Minibinder designs against a CAP-Gly domain-containing protein

The target is a CAP-Gly domain-containing protein from Reticulomyxa filosa, possibly a single domain of it.

Target sequence: MAKLRICYGDEVKLLDGKEGIVKYIGHTDFFPGRTWLGIELHTNDGKHDGKVRNRVYFNCQENHGIFVQSKEIAVVLKSKEIDKEIPLDELVYVNNYGKGRVRFVGQTMFDDTGIWYGIELLQRDKRAAKGNTDGTIDNIVYFKCENHCGVFVRSNQLRLVGMNKKKKKRKRKKDYSI

Starting binder sequence: MSRSRKLFFYFTKENAEANIQVLRKRAPGISEEILEFLREKAKKGKRLSVYVRISSSKSGSLSITIRIIN

This is the structural model for those sequences.
């Protein structure tokens, strides 16, 4: 059975489009035997204030509280669980291939042993290796780029490119003027 | 040997169908309702991060975390 991982304090969106904050996860007196999520909605289209049949589960404004089951949650909008992967479109240095931008991050059909990074190479350095794909592998489109400009690599072949390139020469000149 | 598997995807409009094919194969317990949610959001230009954890238990339990990342 598939289920969404939901934590206390997460901001969520329901299947009906309502949004709110998870304030309670657990069992309830009004419907025992199931796990419920208490949501403080951002809007006043809920049913209560976190108190139901004389038990306080959480506190919120009147008509902002509801209880739902996890199957009614469409997506977790914000969570303390942070993506550890390099973001899409990030500029990276790829070992042997030079600079490129991340265009794909995830699992693939050609290898299920971990995360692949699909990189669109930006540099035409003659000493750097050329890419070997246009973003399509075995008729599956992972990303799109010009032929021989794409490569799939593992995270340990990547380094983030620094962001302060325009101030680098100014700092070296000031170092000499001490 | 690990008894649980983790899958990760950034979803975009361009890769949504590729990612769904991988999910169907490698996370067969995922509901069609969740797959359609992912497809529709990506089709509208949203970018998503998707974590799937698959238990190797006989119940076939699966947990999924979906974030809109723009």
């Amino acid at each position: 059975m598939a289920k969404l991982r939901i934590c206390y304090g997460d901001e969520v969106k329901l299947l009906d489009g309502k949004e709110g904050i998870v304030k309670y996860i657990g069992h309830t007196d009004f419907f025992p035997g199931r796990t419920w999520l208490g949501i403080e909605l951002h809007t006043n289209d809920g049913k209560h204030d976190g108190k139901v049949r004389n038990r306080v589960y959480f506190n919120c404004q009147e008509n902002h509280g509801i209880f739902v089951q996890s199957k009614e949650i469409a997506v977790v909008l914000k969570s303390k669980e942070i993506d550890k992967e390099i973001p899409l479109d990030e500029l990276v240095y790829v070992n042997n291939y030079g600079k490129g931008r991340v265009r794909f991050v995830g699992q693939t059909m050609f290898d299920d042993t971990g995360i692949w990074y699909g990189i669109e190479l930006l540099q035409r350095d003659k000493r750097a290796a050329k890419g070997n794909t246009d973003g399509t592998i075995d008729n599956i489109v992972y990303f799109k780029c010009e032929n021989h400009c794409g490569v799939f690599v593992r995270s340990n072949q990547l380094r983030l490119v620094g962001m302060n390139k325009k101030k680098k020469k100014r700092k070296r000149k000031k170092d000499y003027s001490i | 040997m690990s008894r649980s598997r983790k899958l990760f995807f950034y979803f975009t409009k361009e890769n949504a169908e590729a990612n769904i094919q991988v999910l169907r194969k490698r996370a067969p317990g995922i509901s069609e309702e969740i797959l359609e949610f992912l497809r529709e959001k990506a089709k509208k230009g949203k970018r998503l991060s998707v974590y799937v954890r698959i238990s190797s238990s006989k119940s076939g339990s699966l947990s999924i975390t979906i974030r809109i990342i723009n």

All structures and effects on binding described here are computed, not measured.

The first design changes the binder's V to T at position 22 and Y to R at 51. Predicted affinity is far lower than for the starting binder, which remains the running best. In the first helix, V22 lies against the target's Q107, T108 and M109, while Y51, on the second strand, has no stable partner. The variant cannot be placed reliably, so its contacts offer no explanation.

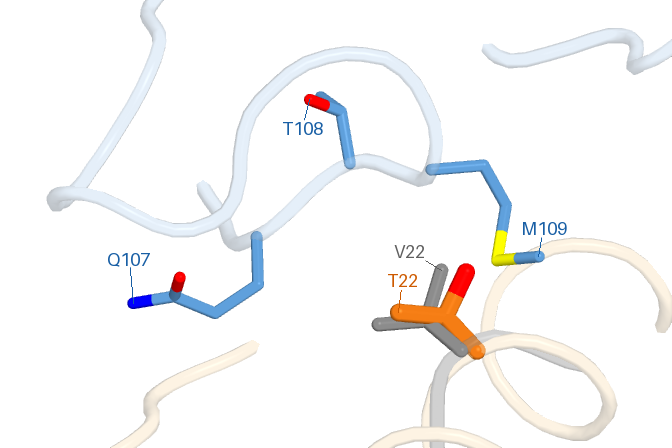
V to T at 22, overlaid on the earlier pose by Q107, T108 and M109, with the old side chain gray, the new orange and target residues blue. Here and below, any dashes link polar atoms that lie close in one sampled model; the discussion ignores those that don't recur across predictions.

The next design combines Q to L at 21, V to T at 22 and L to V at 62. It scores above the start and becomes the running best. Where Q21 only grazes the target's M109 and I140, leucine settles against both, as suits a hydrophobic patch. T22 keeps the target's Q107 and T108 but loses M109. On the third strand, position 62 is newly engaged, contacting the target's A2 and forming a backbone hydrogen bond with K3. Either new contact could contribute.

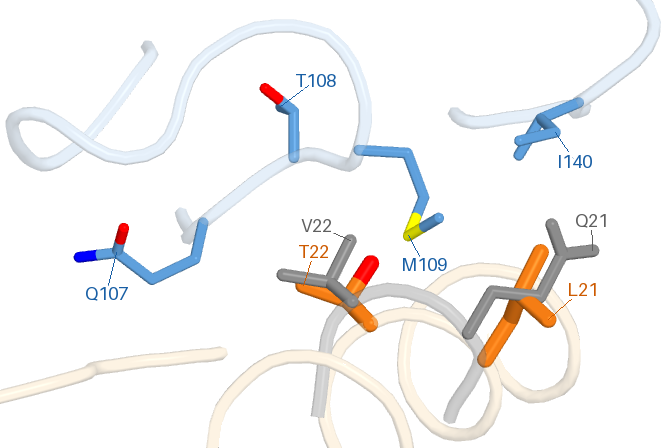
V to T at 22 and Q to L at 21, with the target's Q107, T108, M109 and I140.

Onto this go K to S at 44, Y to R at 51, G to S at 60 and I to L at 69. Predicted affinity is higher, and all four are carried forward. R51 forms salt bridges with the target's D83 and E85, acids that tyrosine left unused. This is the likeliest contributor, since the other three new residues make no lasting contact. Elsewhere, binder F8 reaches the target's D83 and I64 gains a backbone bond to R5, while Y10 loses one to I86. T22 and R51 now coexist, so their poor showing in the first design apparently depends on the surrounding sequence.

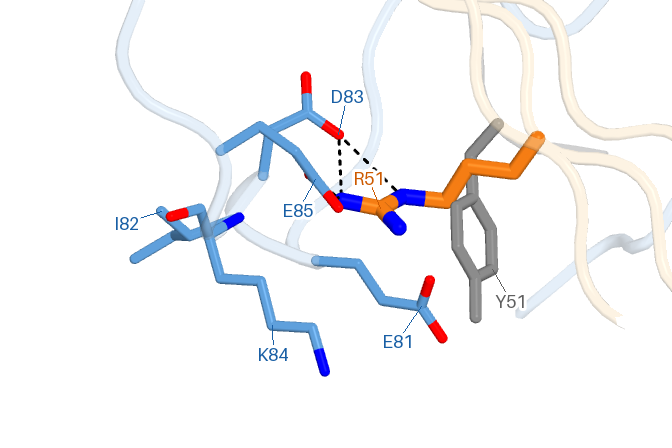
Y to R at 51, beside the target's E81 through E85.

Then come F to Y at 9, N to D at 15, A to P at 18 and I to R at 34. This is expected to be a much weaker binder, with no dependable pose. In the running best, F9 meets the target's Q107, N15 meets F104 and Y142, A18 meets Y142, and I34 brushes A2. Proline may disrupt the helix that presents N15 and A18, though it is only one suspect.

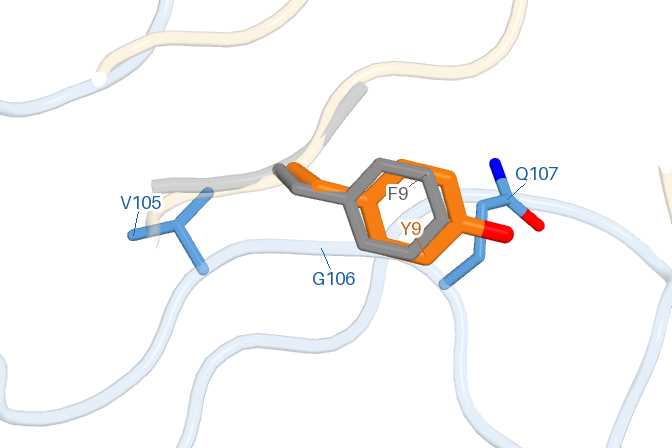
F to Y at 9, overlaid on the earlier pose by the target's V105, G106 and Q107.

With R to V at 26, R to K at 47 and R to F at 51, the design scores far below the running best and has no clear placement. Each arginine pairs with target acid: R26 with D112, R47 with D89, and R51 with D83 and E85. Only the lysine retains a charge, so lost salt bridges are a reasonable inference.

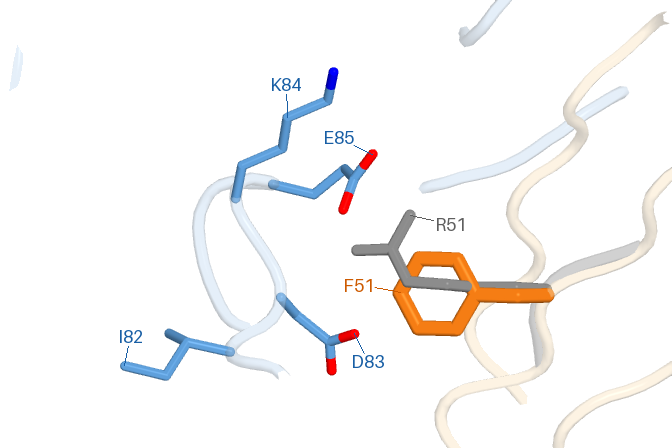
R to F at 51, overlaid on the earlier pose by the target's I82 through E85.

Changing S to N at 63 and I to L at 68 leaves predicted affinity about the same, and neither is adopted. On the third strand, position 63 shifts from the target's K3 to R5, and position 68 trades packing against L77 for a backbone bond to it. Binder F37 and R67 gain contacts with the target's L77 and K78, respectively. Y10 regains its bond to I86 as I64 loses its bond to R5. The exchanges seem to balance.

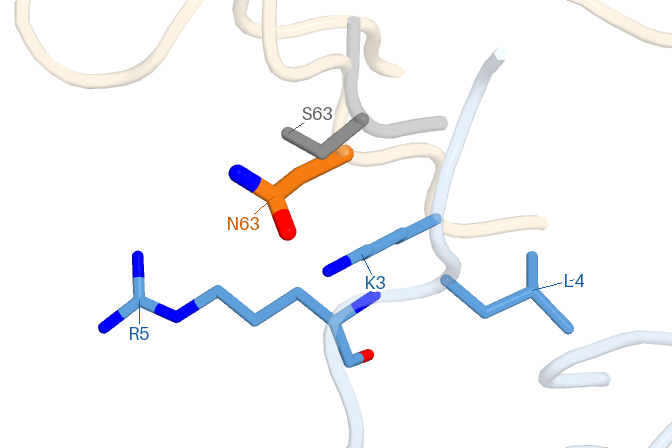
S to N at 63, with the target's K3, L4 and R5.

The same strand next takes I to Q at 64, I to M at 66 and R to L at 67. Predicted affinity is much lower, and the pose is uncertain. I64 bonds through its backbone to the target's K3 and R5, I66 rests on V75, and R67 contacts S79 and pairs with D83. Leucine cannot supply that salt bridge, and glutamine and methionine may support the strand less well than branched isoleucine.

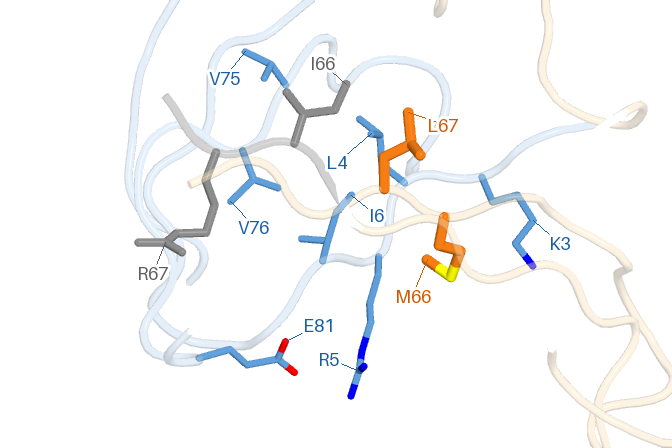
R to L at 67 and I to M at 66, overlaid on the earlier pose by the target's K3 through I6, V75, V76 and E81.

A design with I to A at 30, R to Y at 51 and S to L at 56 scores far below the running best, without a trustworthy pose. Restoring tyrosine removes the charge facing the target's D83 and E85, which fits a preference for arginine here. However, alanine also shortens a loop residue touching the target's A2, and the effect at 56, which has no regular contact, is unknown.

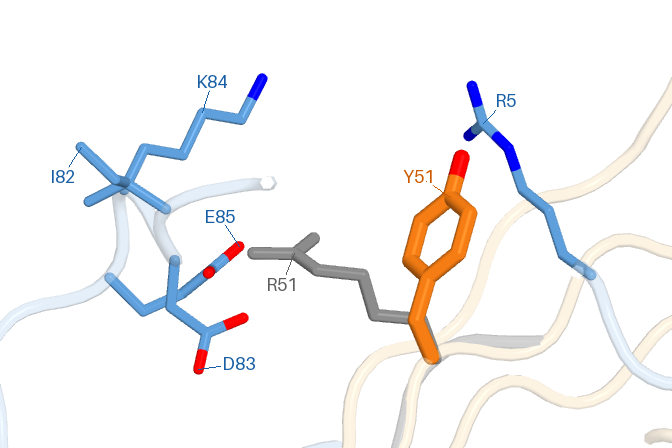
R to Y at 51, overlaid on the earlier pose by the target's R5 and I82 through E85.

Pairing I to N at 64 with I to Y at 68 gives lower predicted affinity. N64 keeps the backbone bond to the target's K3 but not R5, while Y68 both packs against L77 and bonds to its backbone. Binder F8 loses the target's D83, and Y10 regains I86. The R5 bond was previously lost at no evident cost, so the contacts explain little. Asparagine may simply suit a strand poorly.

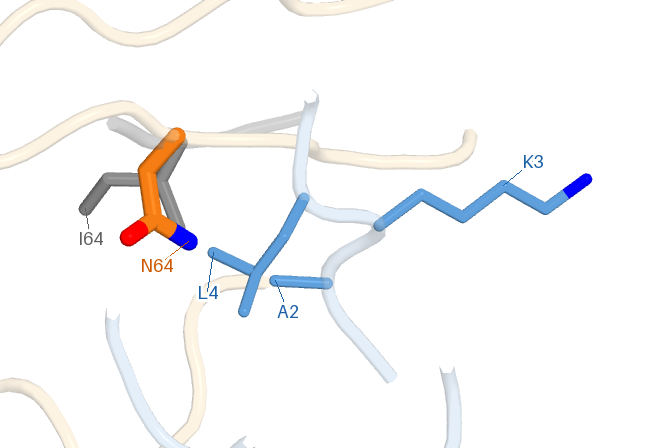
I to N at 64, with the target's A2, K3 and L4.

Next are F to Y at 9, A to V at 18, K to R at 25 and R to A at 67. A much weaker binder is expected, and no firm pose emerges. Alanine gives up the salt bridge to the target's D83, and valine may crowd Y142. The other two replacements, facing the target's Q107 and M109, are conservative, although Y9 has now appeared in two poorly scoring designs.

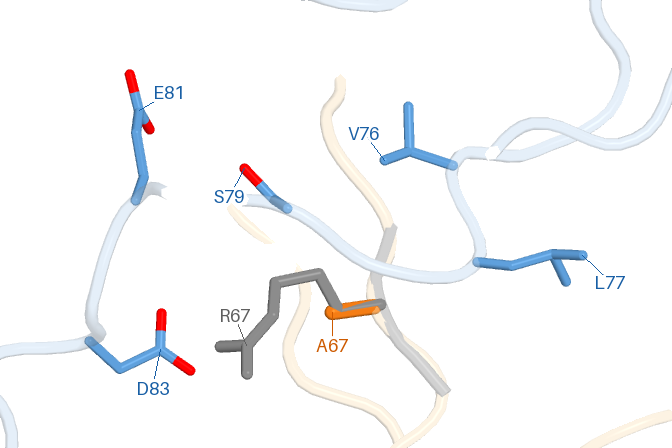
R to A at 67, overlaid on the earlier pose by the target's V76, L77, S79, E81 and D83.

The first helix then receives E to F at 14, N to F at 15, N to L at 19 and L to V at 21. Predicted affinity is far lower, with the placement unresolved. E14 lightly touches the target's V141 and K144, and N19 skims F104 and Q107. Phenylalanine may be too large where N15 meets the target's F104 and Y142, and valine may fall short of M109 and I140.

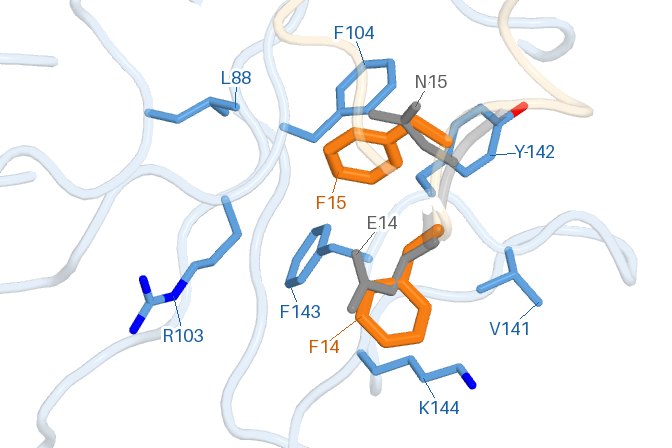
N to F at 15 and E to F at 14, overlaid on the earlier pose by the target's L88, R103, F104 and V141 through K144.

Together, L to Q at 7, N to W at 15 and K to F at 25 score well below the running best and yield no convincing pose. L7 normally contacts the target's Q107, and K25 lies along M109. Tryptophan again puts a large ring by the target's F104 and Y142. Position 15 may need a small neutral residue, though none of its replacements is tested alone.

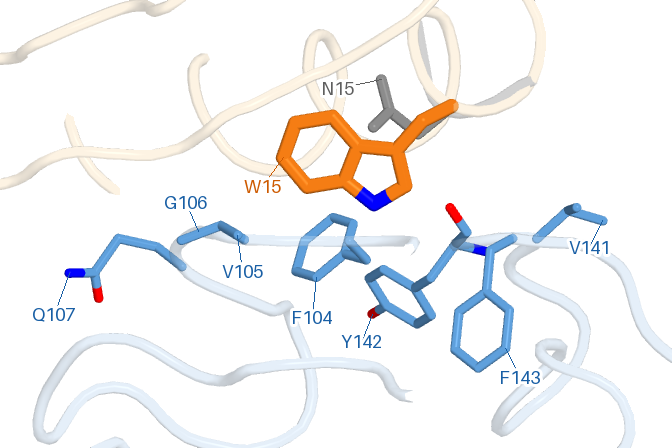
N to W at 15, overlaid on the earlier pose by the target's F104 through Q107 and V141 through F143.

Another design carries N to Q at 19, R to I at 26, R to L at 47 and T to H at 65. It is expected to bind far more weakly and cannot be positioned with confidence. Positions 19 and 65 are marginal contacts. R26, however, pairs with the target's D112 and hydrogen-bonds to the backbone of T108 and M109, while R47 contacts L88 and pairs with D89. Aliphatic side chains cannot reproduce those polar interactions.

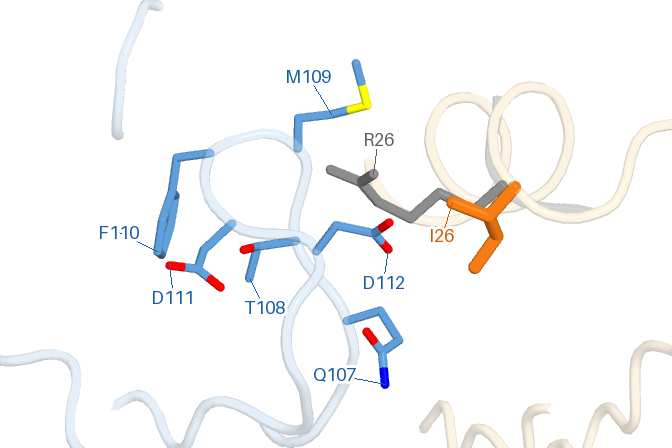
R to I at 26, overlaid on the earlier pose by the target's Q107 through D112.

R to I at 26 returns, now with I to F at 64. Predicted affinity is again much lower and the pose undefined. R47 is intact, which adds weight to the case for R26, but a bulky ring on the strand pairing with the target's K3 and R5 could also be responsible.

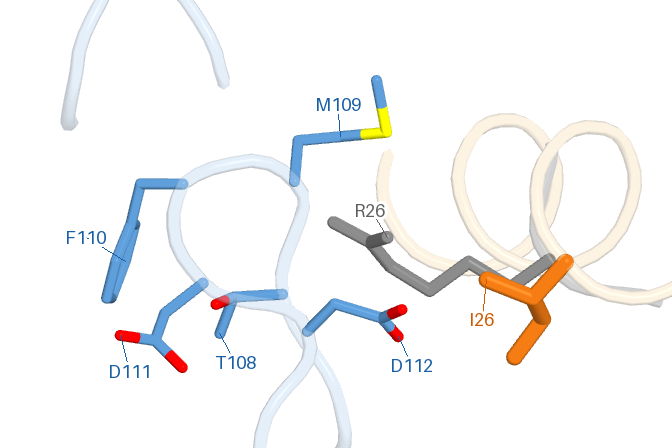
R to I at 26, overlaid on the earlier pose by the target's T108 through D112.

The following design has R to K at 26, I to V at 30 and R to M at 47. It scores far below the running best, with no settled pose. Lysine keeps the charge facing the target's D112 but lacks arginine's spread of hydrogen-bond donors. That may matter, as may the lost charge opposite the target's D89 or the shorter side chain beside A2.

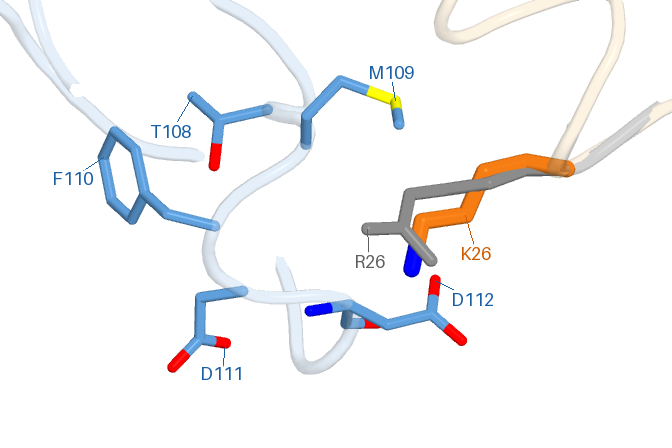
R to K at 26, overlaid on the earlier pose by the target's T108 through D112.

With K to N at 6, E to D at 14, N to L at 19 and R to L at 47, predicted affinity is far lower and the placement doubtful. The first three alter residues at the fringe of the interface. R26 is retained, so losing R47's salt bridge to the target's D89 is the most visible possible cause.

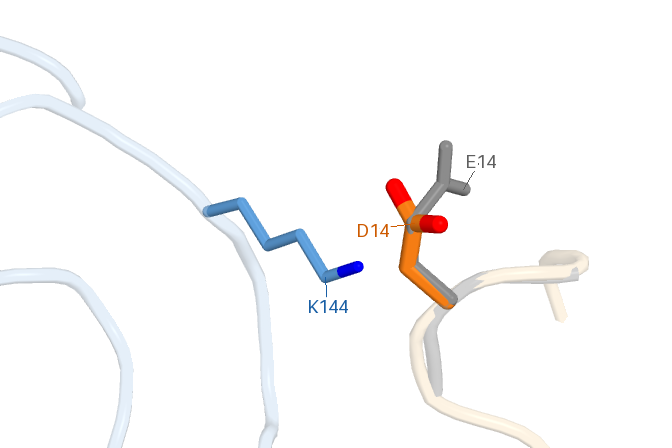
E to D at 14, overlaid on the earlier pose by the target's K144.

Next come K to E at 13 and S to E at 61. This is expected to be a stronger binder, and it becomes the running best. Neither original residue holds a steady contact, and E13 still has none. E61 forms a salt bridge with the target's K3, plausibly securing the neighbouring strand pairing, although the two replacements are not separated. Binder R67 also gains a hydrogen bond to the backbone of the target's E81.

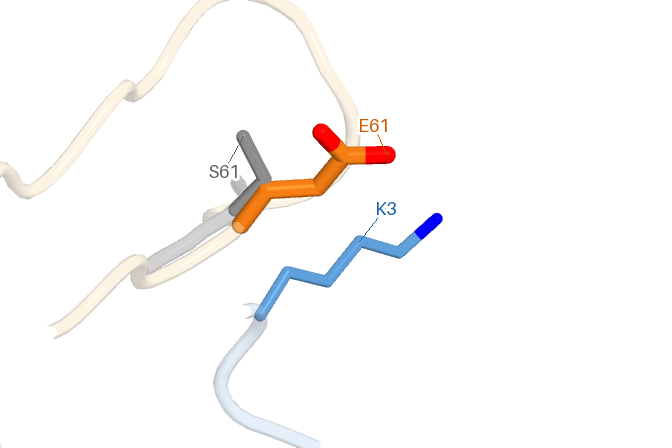
S to E at 61, with the target's K3.

On that background, E to Y at 14 and R to L at 47 score far below the running best, and no reliable pose is found. E14 now lies against the target's F143 and K144, where tyrosine adds bulk and removes a complementary charge. Leucine once more forfeits the bridge to the target's D89. Either could account for the result.

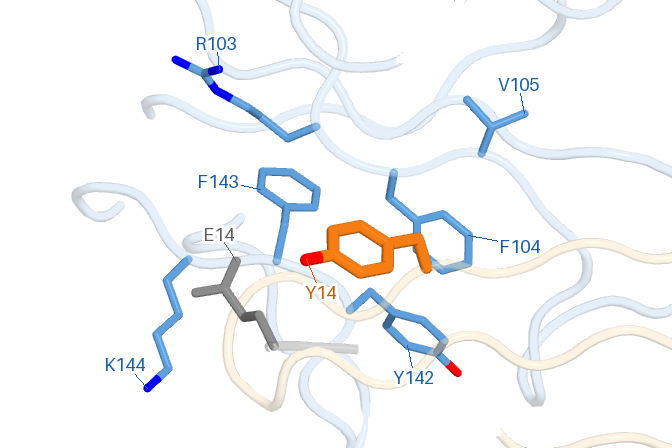
E to Y at 14, overlaid on the earlier pose by the target's R103 through V105 and Y142 through K144.

The best design overall is the one that adds E13 and E61 to the earlier L21, T22, S44, R51, S60, V62 and L69. Its predicted affinity is far higher than the starting binder's, and its interface is modelled with confidence.

Final binder sequence: MSRSRKLFFYFTEENAEANILTLRKRAPGISEEILEFLREKAKSGKRLSVRVRISSSKSSEVSITIRILN

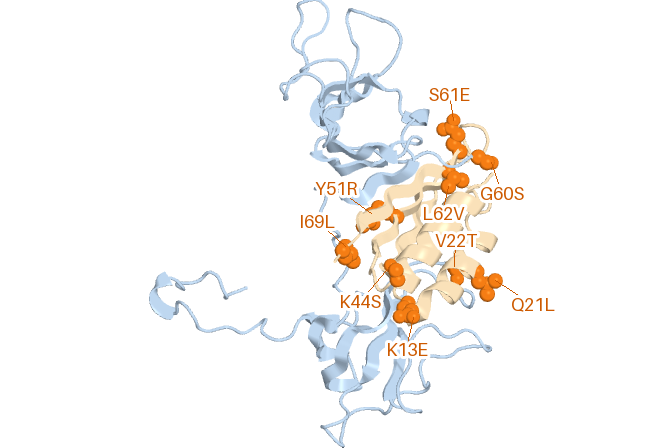
The final complex, with the target pale blue, the binder pale orange and side chains that differ from the start as orange spheres.

The predictions favor a binder that pairs backbone with the target in two regions. On the first strand, aromatic F8 and Y10, never varied here, bond to the target's Q107 and V105 and cover the surface around E85, P87, L88 and I115. On the third, branched hydrophobic residues at 62, 64 and 68 bond to the target's K3 and L77, with I66 against V75. The first helix appears to want leucine at 21 for the target's M109 and I140, and small residues at 15 and 18 against Y142.

Around these contacts, the predictions favor matched charges: binder arginines at 26 for D112, at 47 for D89, at 51 for D83 and E85, and at 67 for D83, with glutamate at 61 for K3 and at 14 near K144. They argue against replacing those arginines, even with lysine at 26 or 47, against large rings at 14 or 15, proline at 18, and polar or aromatic residues at 64. Every design changes several residues at once, so these preferences are inferences, best supported where they recur, as at 26 and 47.